User: How does this antibody Fv sit on its target, an ArsR/SmtB family metalloregulator transcription factor from Pseudomonadota?

Target: MATRAQQREQSAADALAALGNRTRLRVFKLLVRAGPQGTNIGTIQRLLGVPATTLGHHLGTLAAAGLVSQDRRGREVICTANFKAIGEVLAYVKEECCAGVTFDEGSRAA

Starting design: VH: QVQLVQSGAEVKKPGASVKVSCKAFGYTFTSYAMHWVRQAPGQGLEWVGWIFIGFGFINYAQKFQGRVTMTRDTSISTAYMELSRLRSDDTAVYYCARDLFSSSGLDIWGQGTMVTVSS VL: DIQMTQSPSSVSASVGDRVTIACRASESVRNYLNWYQQRPGKAPQLLIYAASNLESGVPSRFSGSGSGTDFTLTINSLQPEDFATYYCQQDYFNTSTFGGGTKLEIK

Structure prediction before any mutation:
Amino acid sequence: MATRAQQREQSAADALAALGNRTRLRVFKLLVRAGPQGTNIGTIQRLLGVPATTLGHHLGTLAAAGLVSQDRRGREVICTANFKAIGEVLAYVKEECCAGVTFDEGSRAA
Amino acid sequence: QVQLVQSGAEVKKPGASVKVSCKAFGYTFTSYAMHWVRQAPGQGLEWVGWIFIGFGFINYAQKFQGRVTMTRDTSISTAYMELSRLRSDDTAVYYCARDLFSSSGLDIWGQGTMVTVSS
Amino acid sequence: DIQMTQSPSSVSASVGDRVTIACRASESVRNYLNWYQQRPGKAPQLLIYAASNLESGVPSRFSGSGSGTDFTLTINSLQPEDFATYYCQQDYFNTSTFGGGTKLEIK
């Protein structure tokens, strides 16, 4: 059974791998701009000019990493970014910046 | 040792505001979200909202939108929840709780702060 | 907001019994469902996260199951310390909602 620290690291690794693609970054950034309510798949497709099958694949990859949800709301599928998850990933990467290297003589203030 | 220590009990009159603090110990404060959850006497738990400490992302429960403000001071590892225009049904224990990562649940809770609103 | 309905609101049981508590969401929360135990006068404590994962230090007699909208907490072979109130919580991405609670009382 994985420790909580190991689970946190794994979540960050999975998220970064999912974002390691220019189209997925654009999709994710659009959903970040859309806010907690998200937007429908048709809007994403129109704004980014991504073919439907390609968009479906990319949304699937983002969803598997816990970064995006796709939920049926009536006749539409609404896609929503996980703001807590991206905050956690970015914080994980940033945590302990410069604390364990030889540059701690005040020079990292810039 | 990981812990959350909250400010003491408050007694307020209707129409006033209250600001509850939650000081974090033993972990990197800026790496996680902090939730606020309240519990009226004899009642269940009610989610108020969360703030992701490091970046200031916030989401409030719809019921509290417009009356609640969540802030933090990272220099002293302290989160705050302010509730304005208090009324008697805001009487509750207010908890802060740490969200370790998405789908992890709330693993560490403060001891709670009783806020009593009475005429 | 996603509504969480918890049942029963209370249950009376004896030490050694098996108890199940149900939680239903008004729309799918996938596996973003957590369970908490609260003793009188104390803060809640996490038992189960992501529907079925046992929090560190929680006895194996506790288990969670379900996905989507229907979830169950099971306590096998109740112990005296298990008499408390239990809450489910959805934390589907950006929002959260608690169930109404289930008070587990000694018979």
């Amino acid at each position: 059974m994985a420790t909580r620290a190991q689970q946190r690291e794994q979540s960050a690794a999975d998220a970064l791998a999912a974002l390691g693609n220019r189209t997925r970054l654009r999709v994710f950034k659009l959903l970040v701009r859309a806010g907690p309510q998200g937007t429908n798949i048709g809007t994403i497709q129109r704004l980014l000019g991504v073919p439907a099958t390609t968009l479906g694949h990319h949304l699937g990859t983002l969803a598997a990493a816990g970064l995006v949800s796709q939920d049926r709301r009536g006749r539409e599928v609404i896609c929503t970014a996980n703001f807590k998850a991206i905050g956690e990933v970015l914080a994980y990467v940033k945590e302990e910046c410069c604390a364990g290297v030889t540059f701690d003589e005040g020079s990292r203030a810039a | 040792q990981v812990q959350l220590v909250q400010s003491g009990a408050e007694v307020k009159k209707p129409g006033a505001s209250v600001k509850v603090s939650c000081k974090a110990f033993g972990y990197t404060f800026t790496s996680y979200a902090m939730h606020w959850v309240r519990q009226a006497p004899g009642q269940g738990l009610e989610w108020v909202g969360w703030i992701f400490i490091g970046f200031g992302f916030i989401n409030y429960a719809q019921k509290f939108q417009g009356r609640v403000t969540m802030t933090r001071d990272t220099s002293i590892s302290t989160a705050y929840m302010e509730l304005s225009r208090l009324r008697s049904d805001d009487t509750a224990v207010y908890y802060c709780a740490r969200d370790l990562f998405s789908s992890s649940g709330l693993d560490i809770w403060g001891q709670g702060t009783m806020v009593t609103v009475s005429s | 907001d996603i509504q969480m309905t918890q049942s029963p609101s209370s249950v009376s049981a004896s030490v050694g019994d098996r108890v199940t508590i149900a939680c239903r969401a008004s729309e799918s929360v996938r596996n973003y469902l957590n369970w908490y135990q609260q003793r009188p006068g104390k803060a809640p404590q996490l038992l189960i996260y992501a529907a079925s994962n046992l929090e560190s230090g929680v006895p194996s007699r506790f288990s969670g199951s379900g996905s989507g909208t229907d979830f169950t907490l099971t306590i096998n072979s109740l112990q005296p310390e298990d008499f408390a109130t239990y809450y489910c919580q959805q934390d589907y991405f950006n929002t959260s909602t608690f169930g109404g609670g289930t008070k587990l009382e000694i018979k």

Advisor: Every structure and outcome here is computed, and none of these antibodies has been made or tested. Numbering runs sequentially along each chain, and antibody residues are marked heavy or light.

The aromatic residues of CDR-H2 lie along the target helix from Phe83 to Ala91. CDR-H1 reaches target Arg8 and Glu95, while CDR-H3 spans target Arg4, Gln7, Lys84 and Glu88. CDR-L3 rests by target Ser69 and hydrogen bonds to the backbone of Ala81 and Phe83.

User: Does the heavy D99Y variant bind less well than the starting design?

Advisor: No, it is predicted to bind about as well, so the starting design stays. In CDR-H3, heavy Asp99 forms a salt bridge with target Lys84 but sits near the negative Glu88. Tyrosine still leans on Lys84, and losing the attraction and repulsion together may even out.

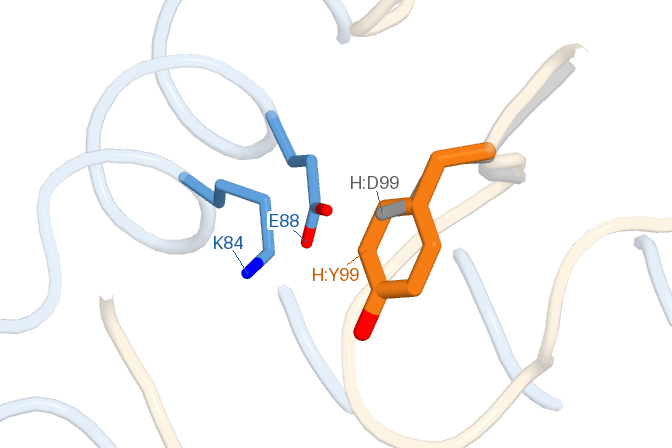
Heavy D99Y beside target Lys84 and Glu88, with the old side chain gray, the new one orange and target residues blue. Here and below, any dashes link polar atoms that lie close in one sampled model; the text goes by what most predictions agree on, which may be fewer bonds.

User: Would the antibody bind better or worse after heavy L100Y?

Advisor: Better, by prediction, and the mutation is carried forward. This CDR-H3 leucine touches target Arg4, whereas tyrosine reaches Arg8 too. An aromatic ring can lie favorably against arginine's flat, charged end, which may explain the gain.

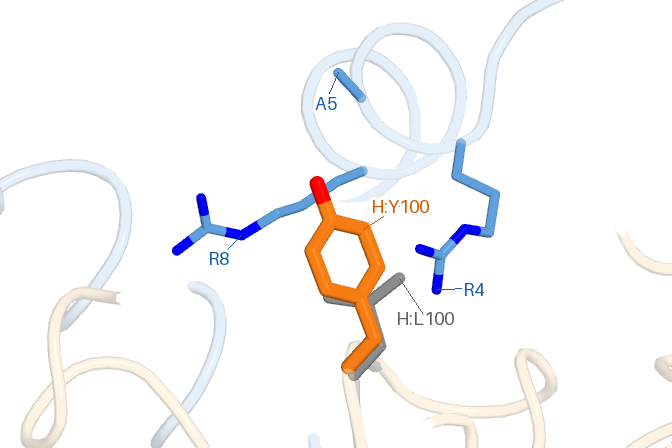
Heavy L100Y with target Arg4, Ala5 and Arg8.

User: Does heavy S31T hurt binding?

Advisor: Yes, predicted binding falls, so serine stays. Heavy Ser31 in CDR-H1 hydrogen bonds to target Glu95. Threonine loses that bond and rests against target Ala91, perhaps because its extra methyl group turns the hydroxyl away.

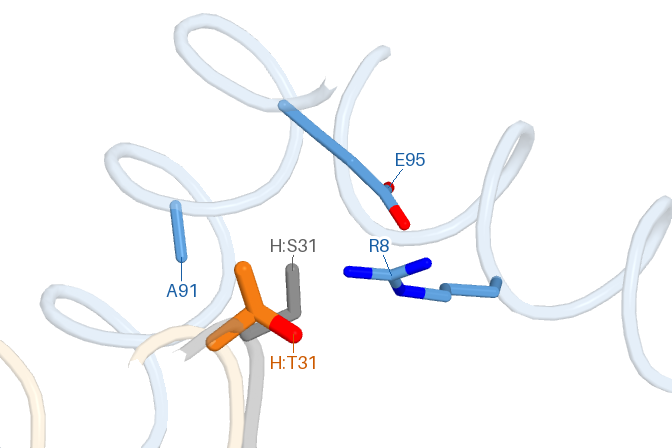
Heavy S31T with target Arg8, Ala91 and Glu95.

User: If heavy Y32F were the only difference from the best design so far, would binding remain the same?

Advisor: Yes, it is expected to be similar, and the mutation is not kept. Either ring in this CDR-H1 position lies against target Arg8, suggesting the hydroxyl adds little.

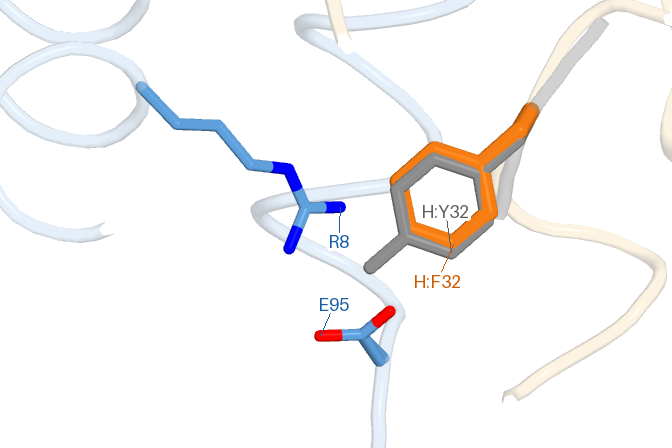
Heavy Y32F with target Arg8 and Glu95.

User: Does a variant with heavy R98Y, light E27W and light N94L bind less well than the best design so far?

Advisor: Yes, far less well in the prediction, and it is dropped. Beforehand, heavy Arg98 has no stable target contact, light Glu27 pairs with target Arg73, and light Asn94 bonds to the backbone of target Ala81 and Phe83. The variant cannot be placed reliably on the target, so no new contacts explain the loss or single out a mutation.

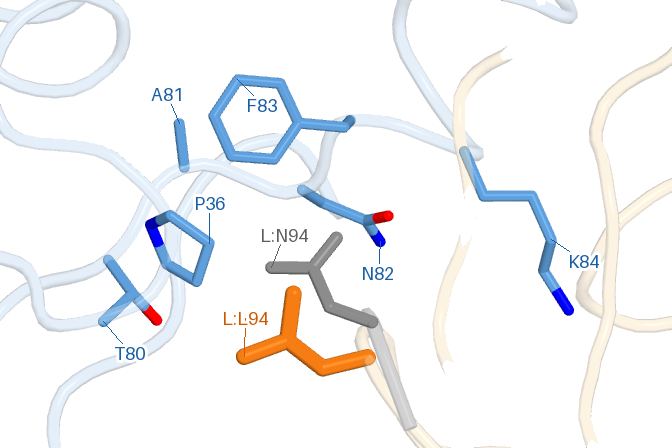
Light N94L with target Pro36 and Thr80 through Lys84.

User: Would binding be better or worse after heavy T28N?

Advisor: Neither, it is predicted to be similar, so threonine stays. Both small polar side chains touch target Glu95 from CDR-H1.

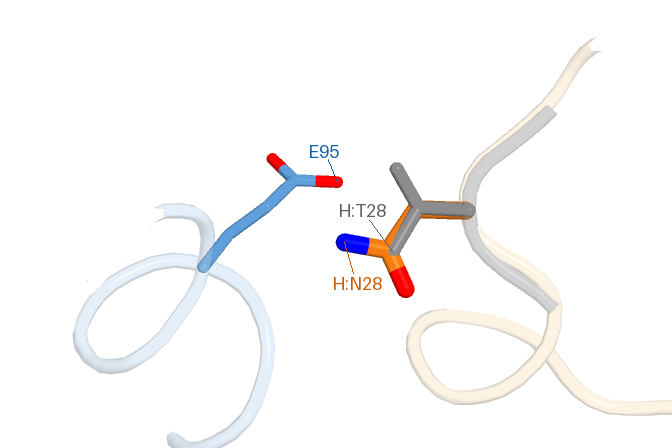
Heavy T28N with target Glu95.

User: Does heavy F52W hurt binding?

Advisor: Yes, modelled binding weakens, and it is set aside. Heavy Phe52 in CDR-H2 covers target Gly87, Glu88 and Ala91. Tryptophan adds target Lys84, but heavy Phe55 loses Ala91 and heavy Phe57 loses Gly87. The larger ring probably crowds its neighbors on the helix.

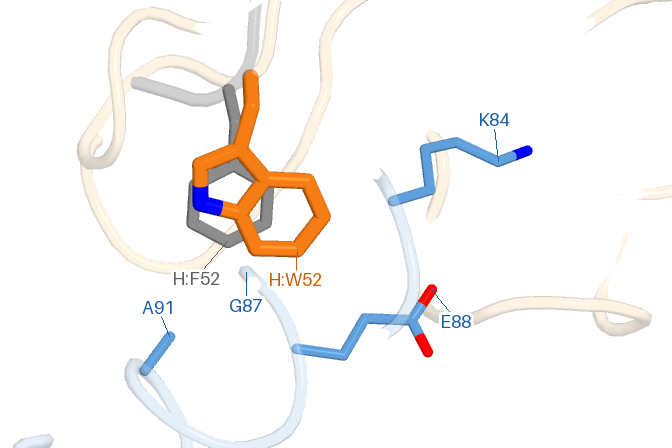
Heavy F52W with target Lys84, Gly87, Glu88 and Ala91.

User: With heavy F52T as the only difference, would binding remain the same?

Advisor: Yes, roughly, according to the prediction, and phenylalanine stays. Threonine touches only target Lys84, and heavy Phe55 slips off target Gly87 and Ala91. The contacts do not explain why this costs so little.

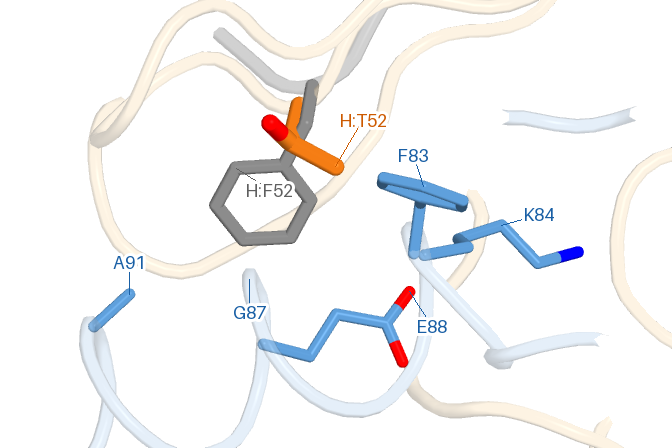
Heavy F52T with target Lys84, Gly87, Glu88 and Ala91.

User: Does the variant with heavy S31M, heavy F52I and light N94Y bind less well?

Advisor: Yes, its predicted binding is weaker, and none is kept. Heavy Met31 trades the hydrogen bond to target Glu95 for packing on Tyr92 and Glu95 and a backbone bond to Arg8. Heavy Ile52 meets target Lys84 and Gly87 but leaves Glu88 and Ala91. Light Tyr94 touches target Pro36 and Phe83, retaining the bond to Ala81 but not Phe83. The lost hydrogen bonds may matter, though this step cannot separate the causes.

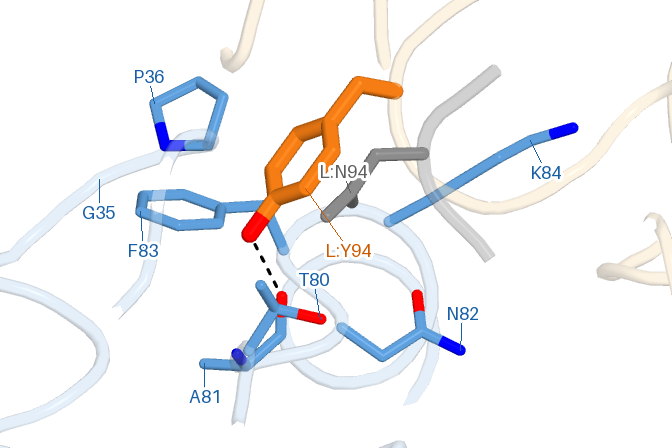
Light N94Y with target Pro36, Ala81 and Phe83.

User: Would the antibody bind better or worse after heavy F101W?

Advisor: Neither, as modelled, so it is not adopted. Heavy Phe101 in CDR-H3 lies against target Gln7 and Arg8. Tryptophan keeps Arg8, reaches target Glu88 and hydrogen bonds to Ser11, with no evident net benefit.

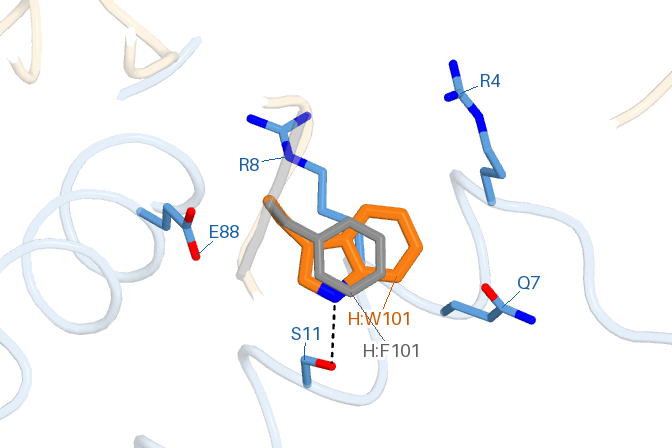
Heavy F101W with target Gln7, Arg8, Ser11 and Glu88.

User: Do heavy F52Y, heavy F101H and light E27Q together hurt binding?

Advisor: Yes, they are predicted to, and they are discarded. Heavy Tyr52 keeps its packing and adds a bond to the backbone of target Gly87. Heavy His101 exchanges target Gln7 for Glu88. Light Gln27 in CDR-L1 loses the salt bridge to target Arg73, along with the repulsion from Asp71. Heavy Tyr32 also leaves target Arg8, but no single cause is isolated.

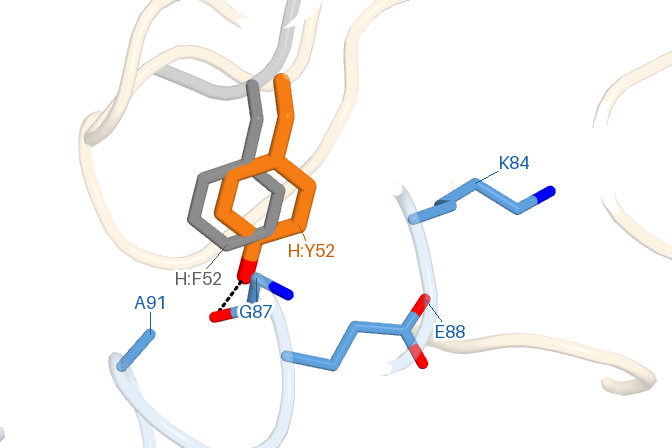
Heavy F52Y with target Gly87, Glu88 and Ala91.

User: If heavy H35F were the only change, would binding remain the same?

Advisor: Yes, computed binding is similar, and histidine stays. Either residue only grazes target Lys84 from CDR-H1. Some nearby packing disappears, including heavy Trp50 on target Phe83, at no clear cost.

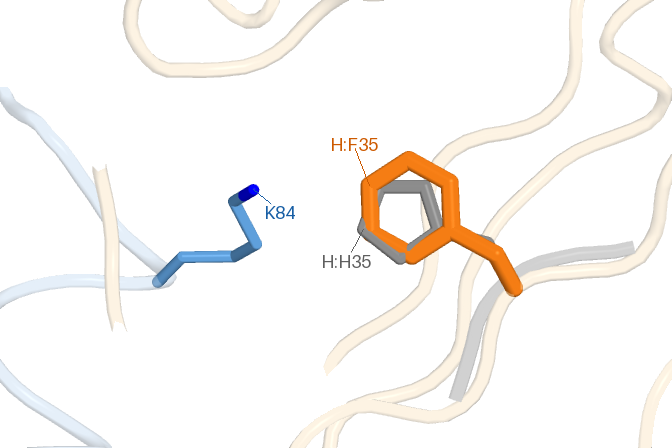
Heavy H35F with target Lys84.

User: Does the light F93G variant bind less well than the best design so far?

Advisor: No, it is predicted to bind better, and the mutation joins heavy L100Y. Light Phe93 in CDR-L3 contacts target Gly66, Val68, Ser69 and Asn82, while glycine merely brushes Ser69 and Asn82. However, light Tyr92 now bonds to the backbone of target Gln70, heavy Phe57 reaches target Phe83, and heavy Phe101 reaches target Ser11. Removing the ring may let the surrounding loops settle closer.

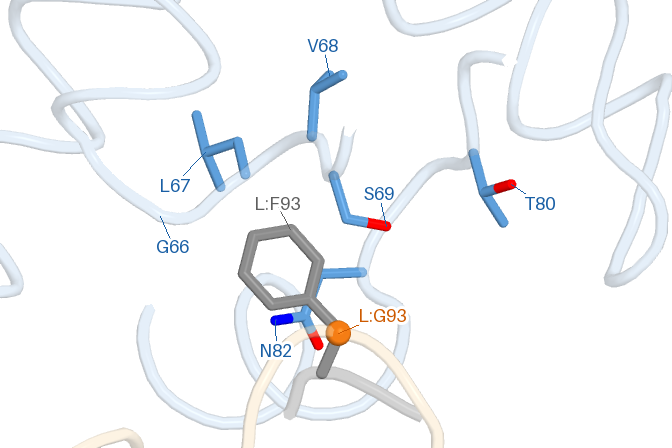
Light F93G with target Gly66, Val68, Ser69 and Asn82.

User: Would binding be better or worse after light N94L alone?

Advisor: Worse, the prediction suggests, so asparagine stays in CDR-L3. Leucine nestles against target Pro36, Thr80, Asn82 and Phe83, but its side chain cannot hydrogen bond to the backbone of Ala81 and Phe83. Nonpolar packing seems a poor substitute for those bonds.

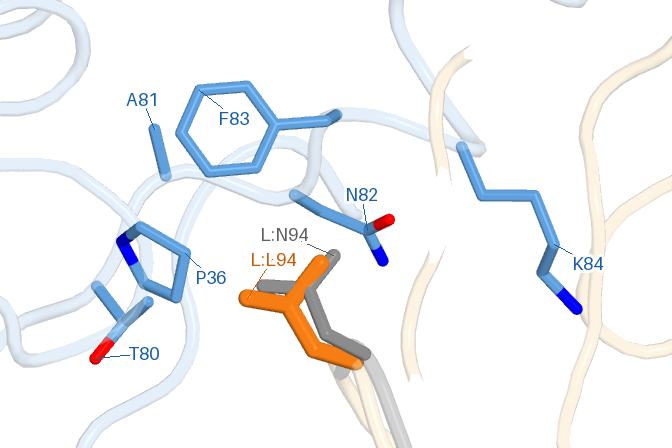
Light N94L with target Pro36 and Thr80 through Lys84.

User: Does heavy F101G hurt binding?

Advisor: No, predicted binding is essentially unchanged, and the best design so far stands. The ring's contacts with target Gln7, Arg8 and Ser11 vanish, and glycine scarcely reaches Glu88. That packing apparently contributes little overall.

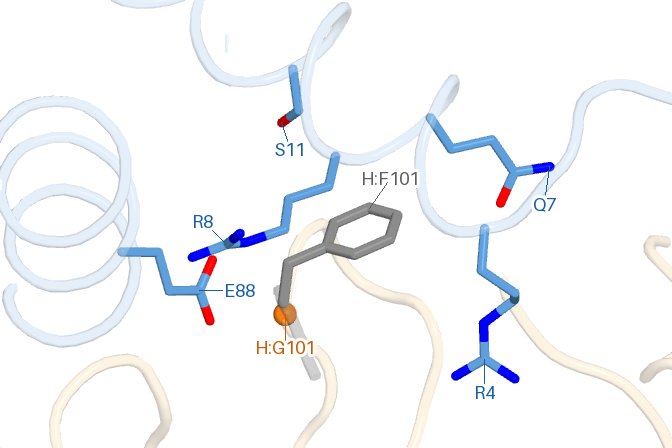
Heavy F101G with target Gln7, Arg8, Ser11 and Glu88.

User: If heavy S31D, heavy F101Y and light Y92L were the only differences, would binding remain the same?

Advisor: No, it is predicted to fall sharply, and all are dropped. Heavy Asp31 puts a negative charge beside target Glu95, where serine offers a hydrogen bond. Light Leu92 loses tyrosine's hold on target Ser69 and the Gln70 backbone. Heavy Tyr101 leaves target Ser11 but gains Arg4, Glu88 and a bond to Gln7. Repulsion and lost bonds are plausible causes, though neither is isolated.

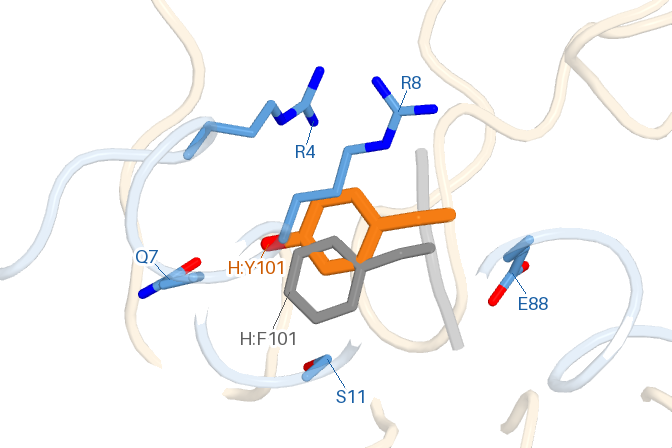
Heavy F101Y with target Arg4, Gln7, Arg8 and Glu88.

User: Does the heavy F101L variant bind less well?

Advisor: No, about as well in the prediction, and it is not kept. Leucine preserves the contacts with target Gln7, Arg8 and Ser11 and adds Glu88. Like tryptophan and glycine, it points to a tolerant position.

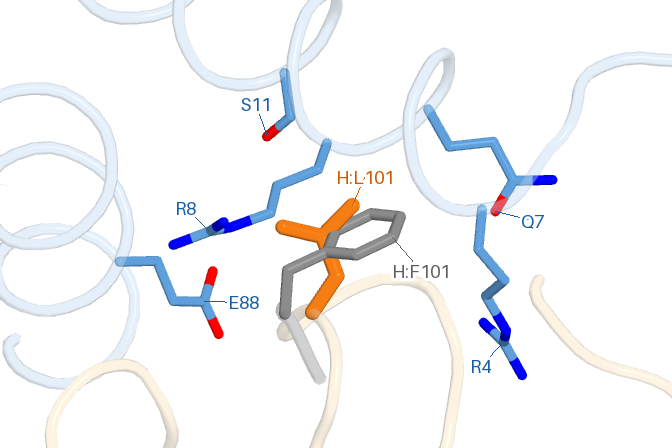
Heavy F101L with target Gln7, Arg8, Ser11 and Glu88.

User: Would the antibody bind better or worse after heavy T28R, F101G and S102F?

Advisor: Better, as predicted, and all are carried forward. Heavy Phe102 gives up serine's side-chain bond to target Glu88, keeps the backbone bond, and fits against Arg8, Ser11, Ala12, Glu88 and Val89, bridging the helices. Heavy Gly101 sheds its ring's contacts, perhaps making room. Heavy Arg28 lies against the oppositely charged target Glu95, which threonine only skims. Since F101G alone is neutral, the gain probably involves the other mutations, in unknown shares.

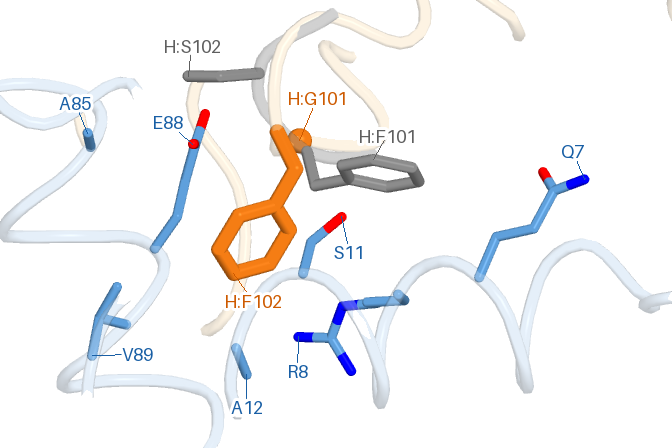
Heavy S102F and F101G with target Arg8, Ser11, Ala12, Glu88 and Val89.

User: Which design is best overall?

Advisor: The one carrying heavy T28R, L100Y, F101G and S102F with light F93G. It is predicted to bind far better than the start, with moderate confidence in the modelled interface.

Final design: VH: QVQLVQSGAEVKKPGASVKVSCKAFGYRFTSYAMHWVRQAPGQGLEWVGWIFIGFGFINYAQKFQGRVTMTRDTSISTAYMELSRLRSDDTAVYYCARDYGFSSGLDIWGQGTMVTVSS VL: DIQMTQSPSSVSASVGDRVTIACRASESVRNYLNWYQQRPGKAPQLLIYAASNLESGVPSRFSGSGSGTDFTLTINSLQPEDFATYYCQQDYGNTSTFGGGTKLEIK

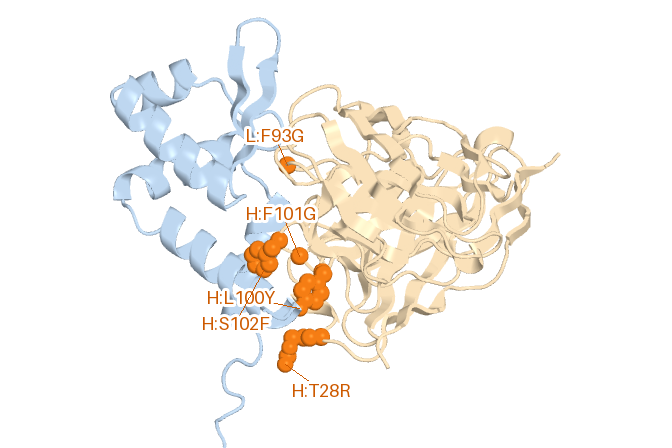
The final complex, with the target pale blue, the antibody pale orange and side chains that differ from the start as orange spheres.

User: What does this target want from a binder?

Advisor: The predictions favor aromatic side chains over its helices. Heavy Tyr100 lies against target Arg4 and Arg8, and heavy Trp50, Phe52, Phe55 and Phe57 cover target Phe83 to Ala91, although threonine also serves at heavy 52. Heavy Phe102 between the helices is favored as part of a set with heavy Gly101 and Arg28. Target Lys84 is met by acidic partners, heavy Asp99 and light Asp91, though tyrosine can replace the former.

They also favor well-placed hydrogen bonds, from heavy Ser31 to target Glu95 and from light Asn94 to the backbone of target Ala81 and Phe83. Glycine is preferred to phenylalanine at light 93, possibly because light Tyr92 can then bond to target Gln70.

They argue against tryptophan at heavy 52, threonine at heavy 31, leucine at light 94 and, less certainly, a negative charge near target Glu95. Extra contact alone is a poor guide, as the tolerant heavy 101 shows.